A minibinder for an ATP synthase delta/epsilon domain protein

The starting design was a helical minibinder of 84 residues that laid its third helix, and the long loop before it, across the strands of its target. That target was the ATP synthase F1 complex delta/epsilon subunit N-terminal domain-containing protein from Bicosoecida. All structures and outcomes here were predicted by a model, and none was tested experimentally.

Target sequence: MNRVFRRAFSTTGRVLAEAEAAAAEATELRLNLAVPARALISGAEVARVTLPGRAGRFGVEKSSPSMLAELRPGVVNVIHLDGRSEDFFVPGGFAFVHGDNRIDVSTPEGVRVEDLDADRVREMAAISSAKRDSTAAGTKDHAKAVVELEVYKEIGRAVGVNL

Starting binder sequence: MDYEKLSEEEVEELVEEIREEDKDLFTEAFNEVLEEKGMPHITKEMVKDKESIELFFFVLSNFFGFTPEEIKEFVKELLKRRSQ

The two are predicted to dock like this:
């Protein structure tokens, strides 16, 4: 998943500079959204984060109780304190909601939806589709290609492209 | 050098030490850390593949402040349990 996801994002991906670490006792909801190597959002005060959980999309606001959720491929929506909306596509990951107004999201990759290239997404989906069709059903390679294609279909939905 | 942060290469090496049969041990060990943090536990269904384990190592590093040495010790202690 990580390597496939990188190919889809290699030309349009963008890494946000790490902001200051937020104090654990903040009165507003603070979001960390990170990939392995770096933070995409670090300690930003936000009004709400909506995440693509495996049991369905769910929202987190300040004073939310502690919870832990696995994420499916989809869009993490961030509503800033001024009402501005920002969307990040993630291929999966985990959300750790702490009881002290902190939410940490760990994901293999993440990119702002506005930075996605629809033509590149179509190209990568076609490559994965060809790999699925050229590999024997029941093999690991086939199963991998099927999963890859499903991720590209979710990216397509995020950018408004029918795949 | 990122003295206080795991590299992707270091994580890949640590993940390769975790075998398929070790997933229950990983789940138990990680939940001990979560217990200390007052967090709900992960399920073993969340520890489904090496990529998931990789993300949990980055949770330890990026969100719980574990140094690379502390994460290596976590793995060492987990592997000791394998013989029990």

The interface centred on the target's Phe94 and Phe96, covered by binder residues including Leu34, Met39, Met46, Leu55, Phe56, Val59 and Phe64. Nearby, the binder's Phe58 rested on target Pro36, its Phe63 spanned neighbouring strands, and its Lys48 formed a salt bridge with target Glu70. From here on, residues belong to the binder unless assigned to the target.

The first trial made Glu51Phe and Phe63Asn, and predicted affinity decreased sharply. Glu51 had only grazed target Pro108, whereas Phe63 had covered target Asn32, Ala34 and Asp104 through Ser106. The variant could not be placed reliably. A small amide probably could not replace that broad ring, though the edits were not separated.

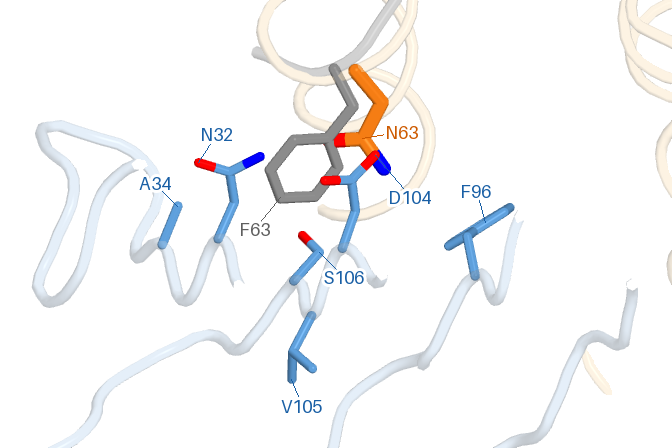
Phe63Asn overlaid on the earlier pose, with the old side chain gray, the new one orange, and target residues including Asn32, Ala34 and Ser106 blue. Throughout, dashed lines are the polar contacts of just the one model drawn; the text goes by what most predictions agree on, which may be fewer bonds.

The second trial, Met39Ile with Leu55Lys, was predicted to destabilize the complex greatly. Met39 had lain against target Phe96 and His98, and Leu55 against target Phe94, Thr107 and Pro108. No dependable pose emerged. Burying a charge at 55 would be costly, and isoleucine's early branching may also have fitted poorly.

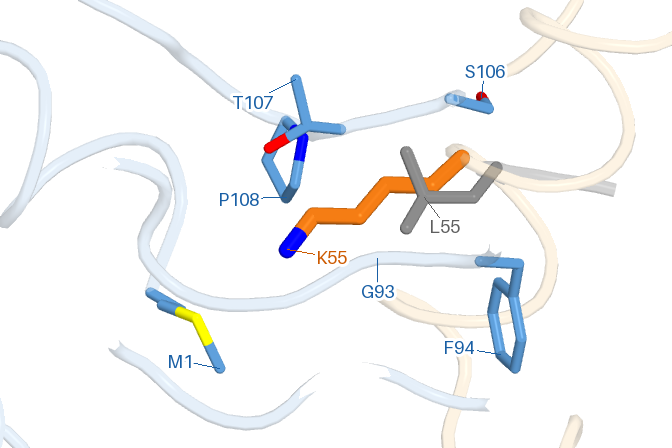
Leu55Lys overlaid on the earlier pose, beside target Phe94, Thr107 and Pro108.

The third trial combined Glu51Trp and Phe63Lys, leaving the design far less likely to bind, by the model. Its placement was uncertain, so new contacts could not be read. Lysine has length but no flat face, and presumably could not cover the strands around target Ala34 as phenylalanine had.

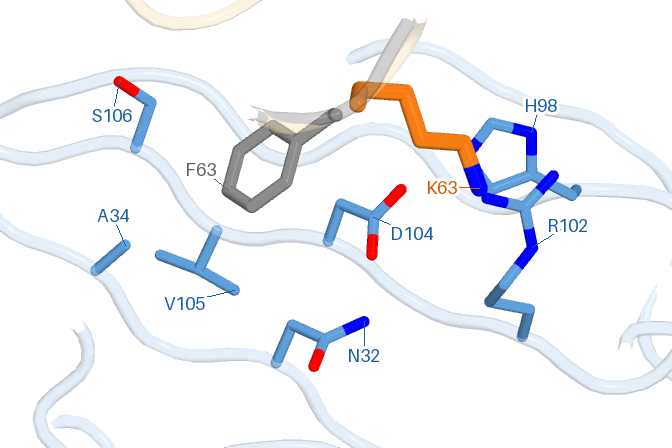
Phe63Lys overlaid on the earlier pose, near target Asn32, Ala34 and Asp104.

With Glu54Lys and Phe58Glu in the fourth trial, predicted affinity decreased. Glu54 had made no lasting contact, while Phe58 had leaned on target Pro36. The variant's pose was unresolved, but aromatic rings pair well with proline, and a carboxylate was probably a poor substitute.

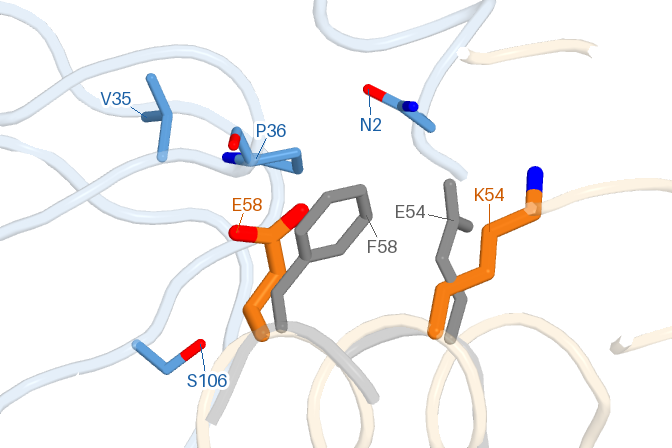
Phe58Glu and Glu54Lys overlaid on the earlier pose, with target Val35, Pro36 and Ser106.

The fifth trial, Ser61His with Gly65Glu, was expected to enhance affinity greatly. Neither position 61 in the third helix nor 65 in the following loop held a steady target contact, before or after. The binder shifted on the target, but direct contacts did not explain the gain. Both edits were kept in the working design, meaning the best so far, on which each next trial was built and judged.

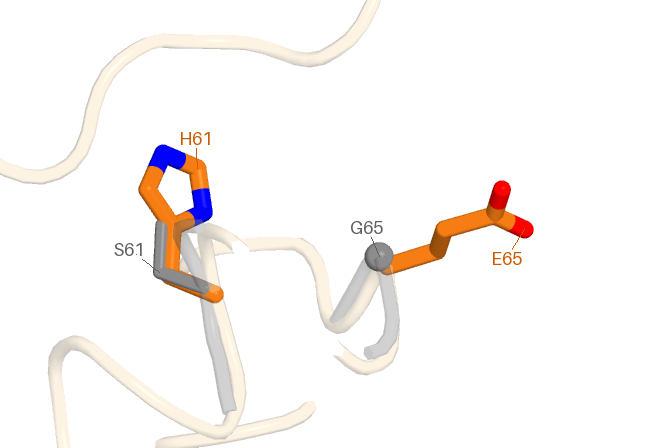
Gly65Glu and Ser61His, with the old binder overlaid on the new pose and no target residue near enough to draw.

The sixth trial paired Met39Ile with Glu70Asp and was predicted to destabilize the complex severely. Met39 had reached across target Phe96, Val97 and His98, while the binder's Glu70, in the fourth helix, had only brushed target Arg7. The variant found no trustworthy pose. Isoleucine at 39 was the likelier cause, although it was not tested alone.

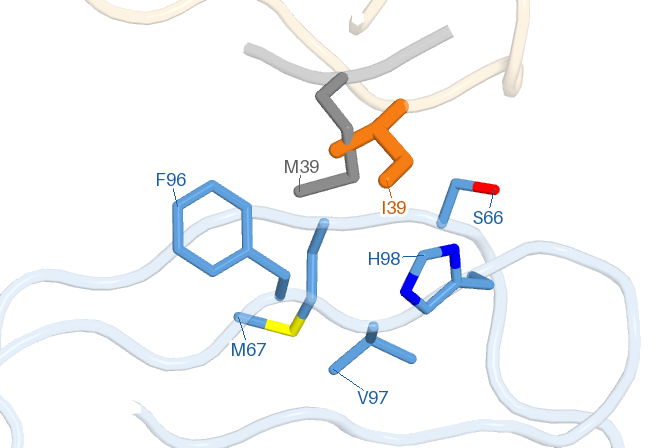
Met39Ile beside target Phe96, Val97 and His98.

In the seventh trial, Met39Leu and Glu51Ala increased predicted affinity. Leu39 kept target Phe96 and His98 but released Val97, and Ala51 gave up target Pro108. As the pose shifted, the Gly38 backbone gained a hydrogen bond to target Ser66, Met46 reached target Glu70 and Leu55 reached target Ser106, while Phe56 left target Phe96. Leucine branches farther from the backbone than isoleucine, which may have suited this loop. Both edits were carried forward.

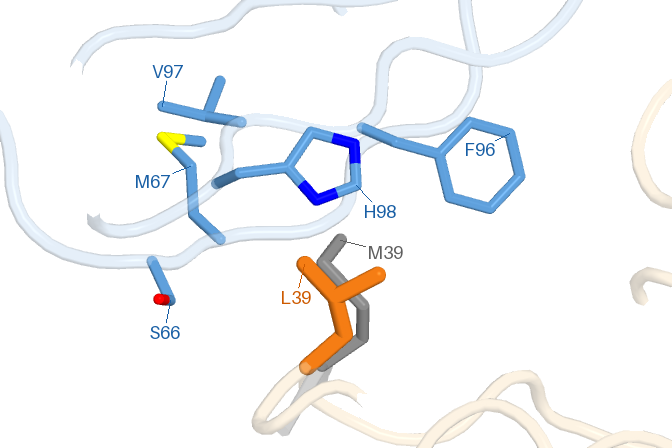
Met39Leu among target Ser66, Phe96 and His98.

The eighth trial brought Glu8Lys and Ser52Thr, which were predicted to stabilize the complex. Position 8, in the first helix, stayed out of contact. Ser52 had also lacked a steady partner, but Thr52 met target Phe94, so its extra methyl group plausibly extended the hydrophobic interface. The pose moved again, and Met46 lost target Glu70. Both edits joined the working design.

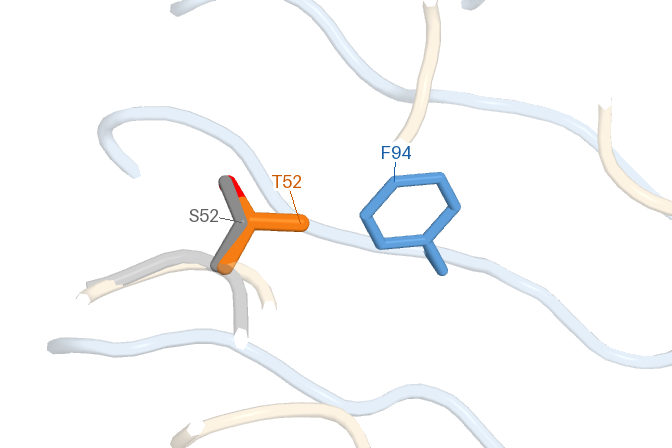
Ser52Thr next to target Phe94.

The ninth trial, Phe58Trp with Arg81Lys, left predicted affinity about the same. Trp58 kept target Pro36 and added Ala37, while Lys81 lost arginine's faint contact with target Arg3. A larger aromatic seemed tolerated at 58, but the edits were not kept.

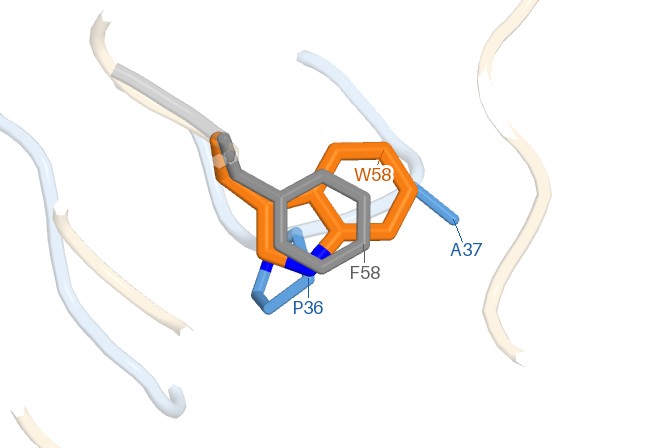
Phe58Trp with target Pro36 and Ala37.

In the tenth trial, Leu39Glu and Leu55Phe made binding much less likely, by the model. Leu39 had covered target Phe96 and His98, and Leu55 had nestled between target Phe94 and Ser106 through Pro108. The variant had no reliable placement. A charge against an aromatic surface, an oversized ring at 55, or both could have been responsible.

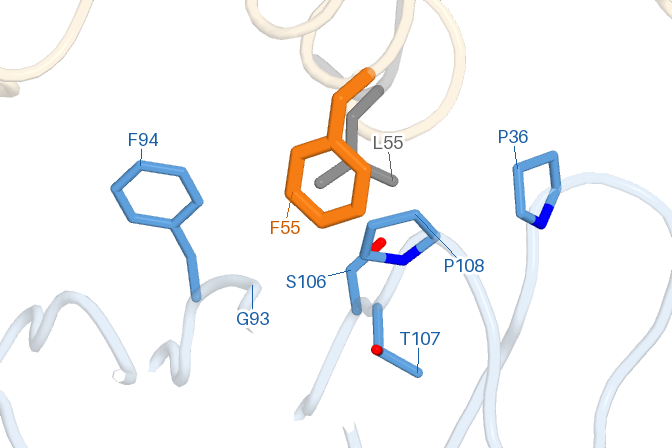
Leu55Phe near target Phe94, Ser106 and Pro108.

The eleventh trial introduced Ala29Phe and Glu65Asp, and predicted affinity was essentially unchanged. Phe29, in the second helix, just reached target Phe5, where alanine had made no contact. Glu65 by now sat near the like charge of target Glu20, and the shorter aspartate avoided it. These peripheral changes brought no net benefit, and the working design stood.

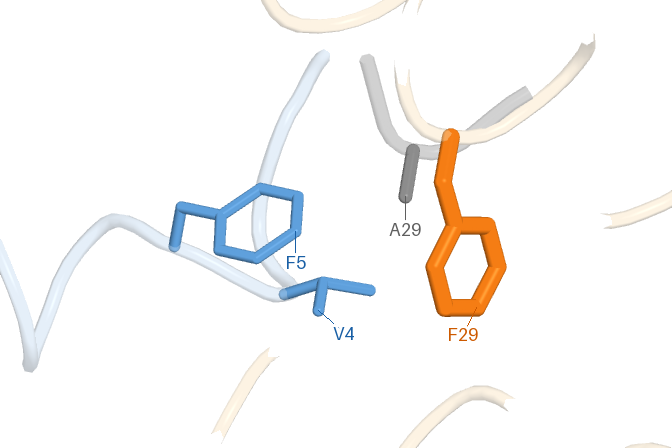
Ala29Phe near target Val4 and Phe5.

The twelfth trial, Met46Phe with Leu55Ile, was expected to reduce affinity substantially. Phe46 retained methionine's partners, target Leu68 and Phe94. Ile55 held target Phe94 and Pro108 but lost Ser106 and Thr107, and Lys37 came near the like charge of target Arg7. Leucine and isoleucine are isomers, so the lost packing suggested that shape mattered at 55, though the ring at 46 may have contributed.

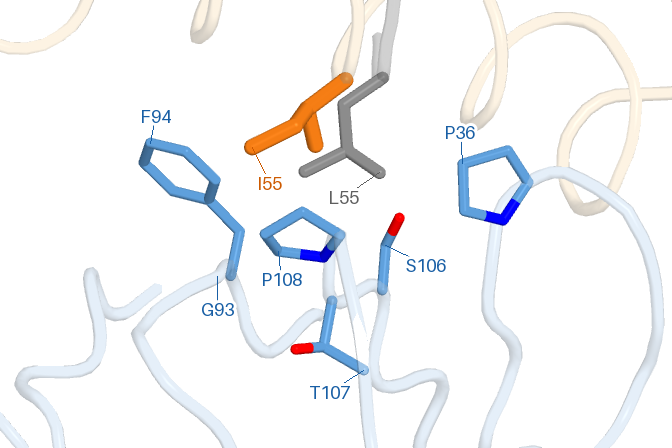
Leu55Ile beside target Phe94, Ser106, Thr107 and Pro108.

With Ile42Met and Phe63Lys in the thirteenth trial, predicted affinity fell steeply. Lys63 formed a salt bridge with target Asp104 but surrendered the rest of the ring's footprint. In the loop, Met42 only skimmed target Leu68, against which isoleucine had packed, and Pro40 lost that residue too. Asn62 gained a hydrogen bond to the backbone of target Pro36, yet the new polar contacts apparently could not repay the lost packing.

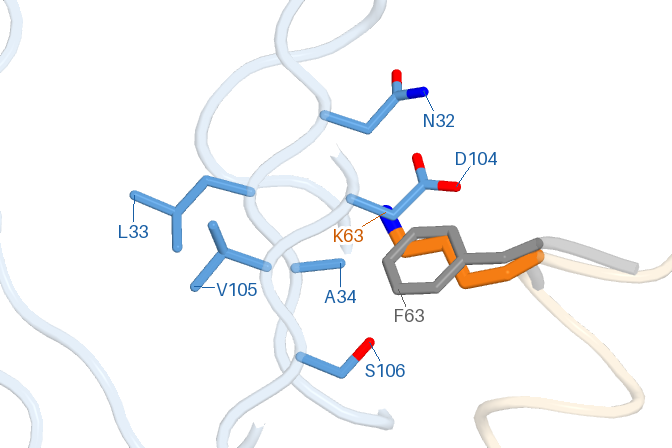
Phe63Lys with target Asn32, Ala34, Asp104 and Ser106.

The fourteenth trial made Phe58Val and Phe63Ile, which were predicted to destabilize the complex strongly. The rings over target Pro36 and the strands around target Ala34 were gone, and no convincing pose remained. Both replacements were hydrophobic, suggesting that at least one site also needed the reach or flatness of a ring.

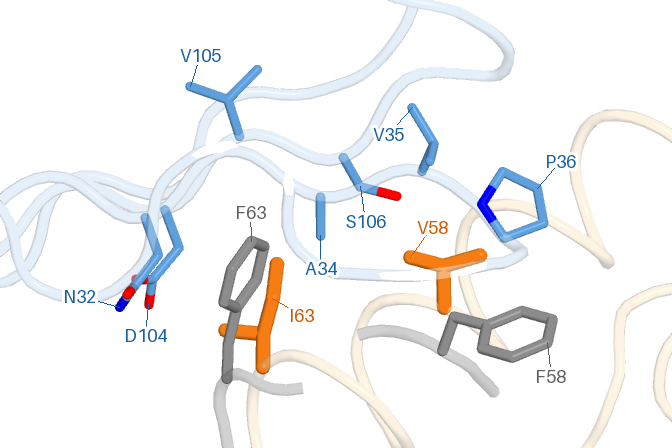
Phe63Ile and Phe58Val near target Ala34, Pro36 and Ser106.

After Lys48Arg and Glu65Pro, in the fifteenth trial, the model found binding far less likely. Arg48 preserved the salt bridge to target Glu70 but also pressed against the positively charged target Arg54. Pro65 had no steady partner. Elsewhere, Gly38, Leu39 and Phe63 lost target Ser66, Phe96 and Asn32, respectively. Charge repulsion or proline's backbone constraint may have loosened the fit.

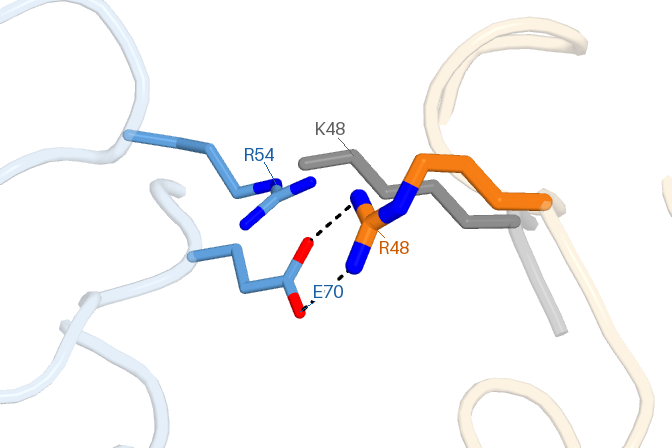
Lys48Arg with target Arg54 and Glu70, the old binder overlaid on the new pose.

The sixteenth trial, Leu55Ala with Glu65Asn, greatly decreased predicted affinity. Ala55 retained only a glancing contact with target Ser106, and Met46 came away from target Phe94. Asn65 removed the like charge near target Glu20, but any relief was probably outweighed by the gap left at 55.

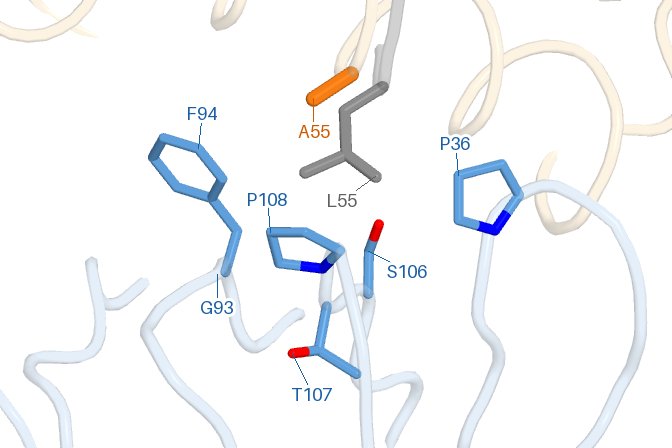
Leu55Ala among target Phe94, Ser106 and Pro108.

The seventeenth trial combined Glu32Gln and Leu34Tyr in the second helix and was expected to reduce affinity sharply. Gln32 found a new partner in target Phe9, while Tyr34 kept target Phe96 but traded Leu68 for His98. In the shifted pose, Lys37 met target Leu16 and Phe56 regained target Phe96, but Leu39 lost that ring and Gly38 lost its hydrogen bond. The bulkier tyrosine may have displaced the loop.

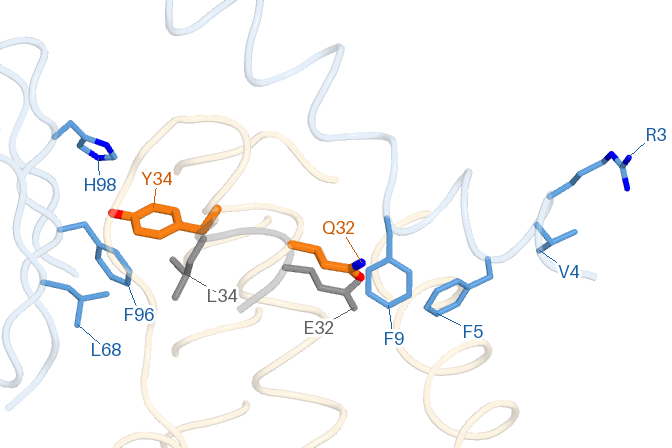
Glu32Gln and Leu34Tyr with target Phe9, Leu68, Phe96 and His98.

The best design overall was therefore the one from the eighth trial, carrying Glu8Lys, Met39Leu, Glu51Ala, Ser52Thr, Ser61His and Gly65Glu. Its interface was modelled with confidence, and its predicted affinity was far above that of the start.

Final binder sequence: MDYEKLSKEEVEELVEEIREEDKDLFTEAFNEVLEEKGLPHITKEMVKDKATIELFFFVLHNFFEFTPEEIKEFVKELLKRRSQ

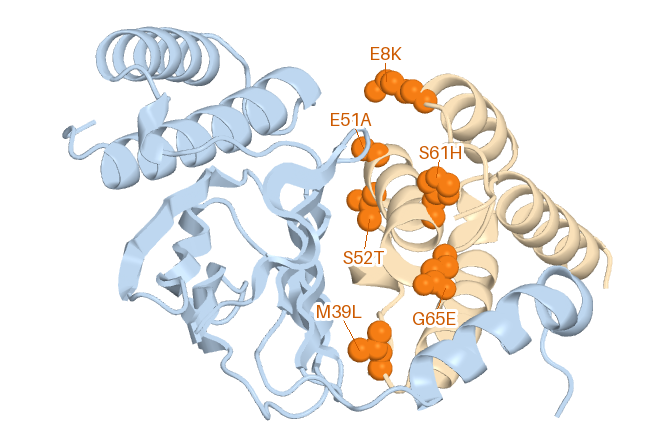
The whole final complex, with the target pale blue, the binder pale orange and side chains that differ from the start as orange spheres.

For this target, the predictions favored a closely fitted hydrophobic cover. Leu34, Leu39, Val59 and Phe64 enclosed target Phe96, while Met46, Thr52, Leu55 and Phe56 surrounded target Phe94. Leucine was preferred at 55 and phenylalanine at 63, with an aromatic ring at 58 over target Pro36 and leucine or methionine at 39. The long loop added Pro40 and Ile42 against target Leu68, a backbone hydrogen bond to target Ser66, and lysine at 48 opposite target Glu70. At the rim, the fourth helix lay against target Phe5 and Phe9.

The predictions disfavored designs with charges at 39, 55, 58 or 63, with isoleucine or valine where tried at those sites, or with a larger or smaller residue at 55. Because edits came in pairs, these preferences remain inferences, firmest at 55 and 63. His61 and Glu65 arrived with the largest predicted gain, which direct contacts left unexplained. Above all, the model favored preserving the central packing over trading it for new polar or peripheral contacts.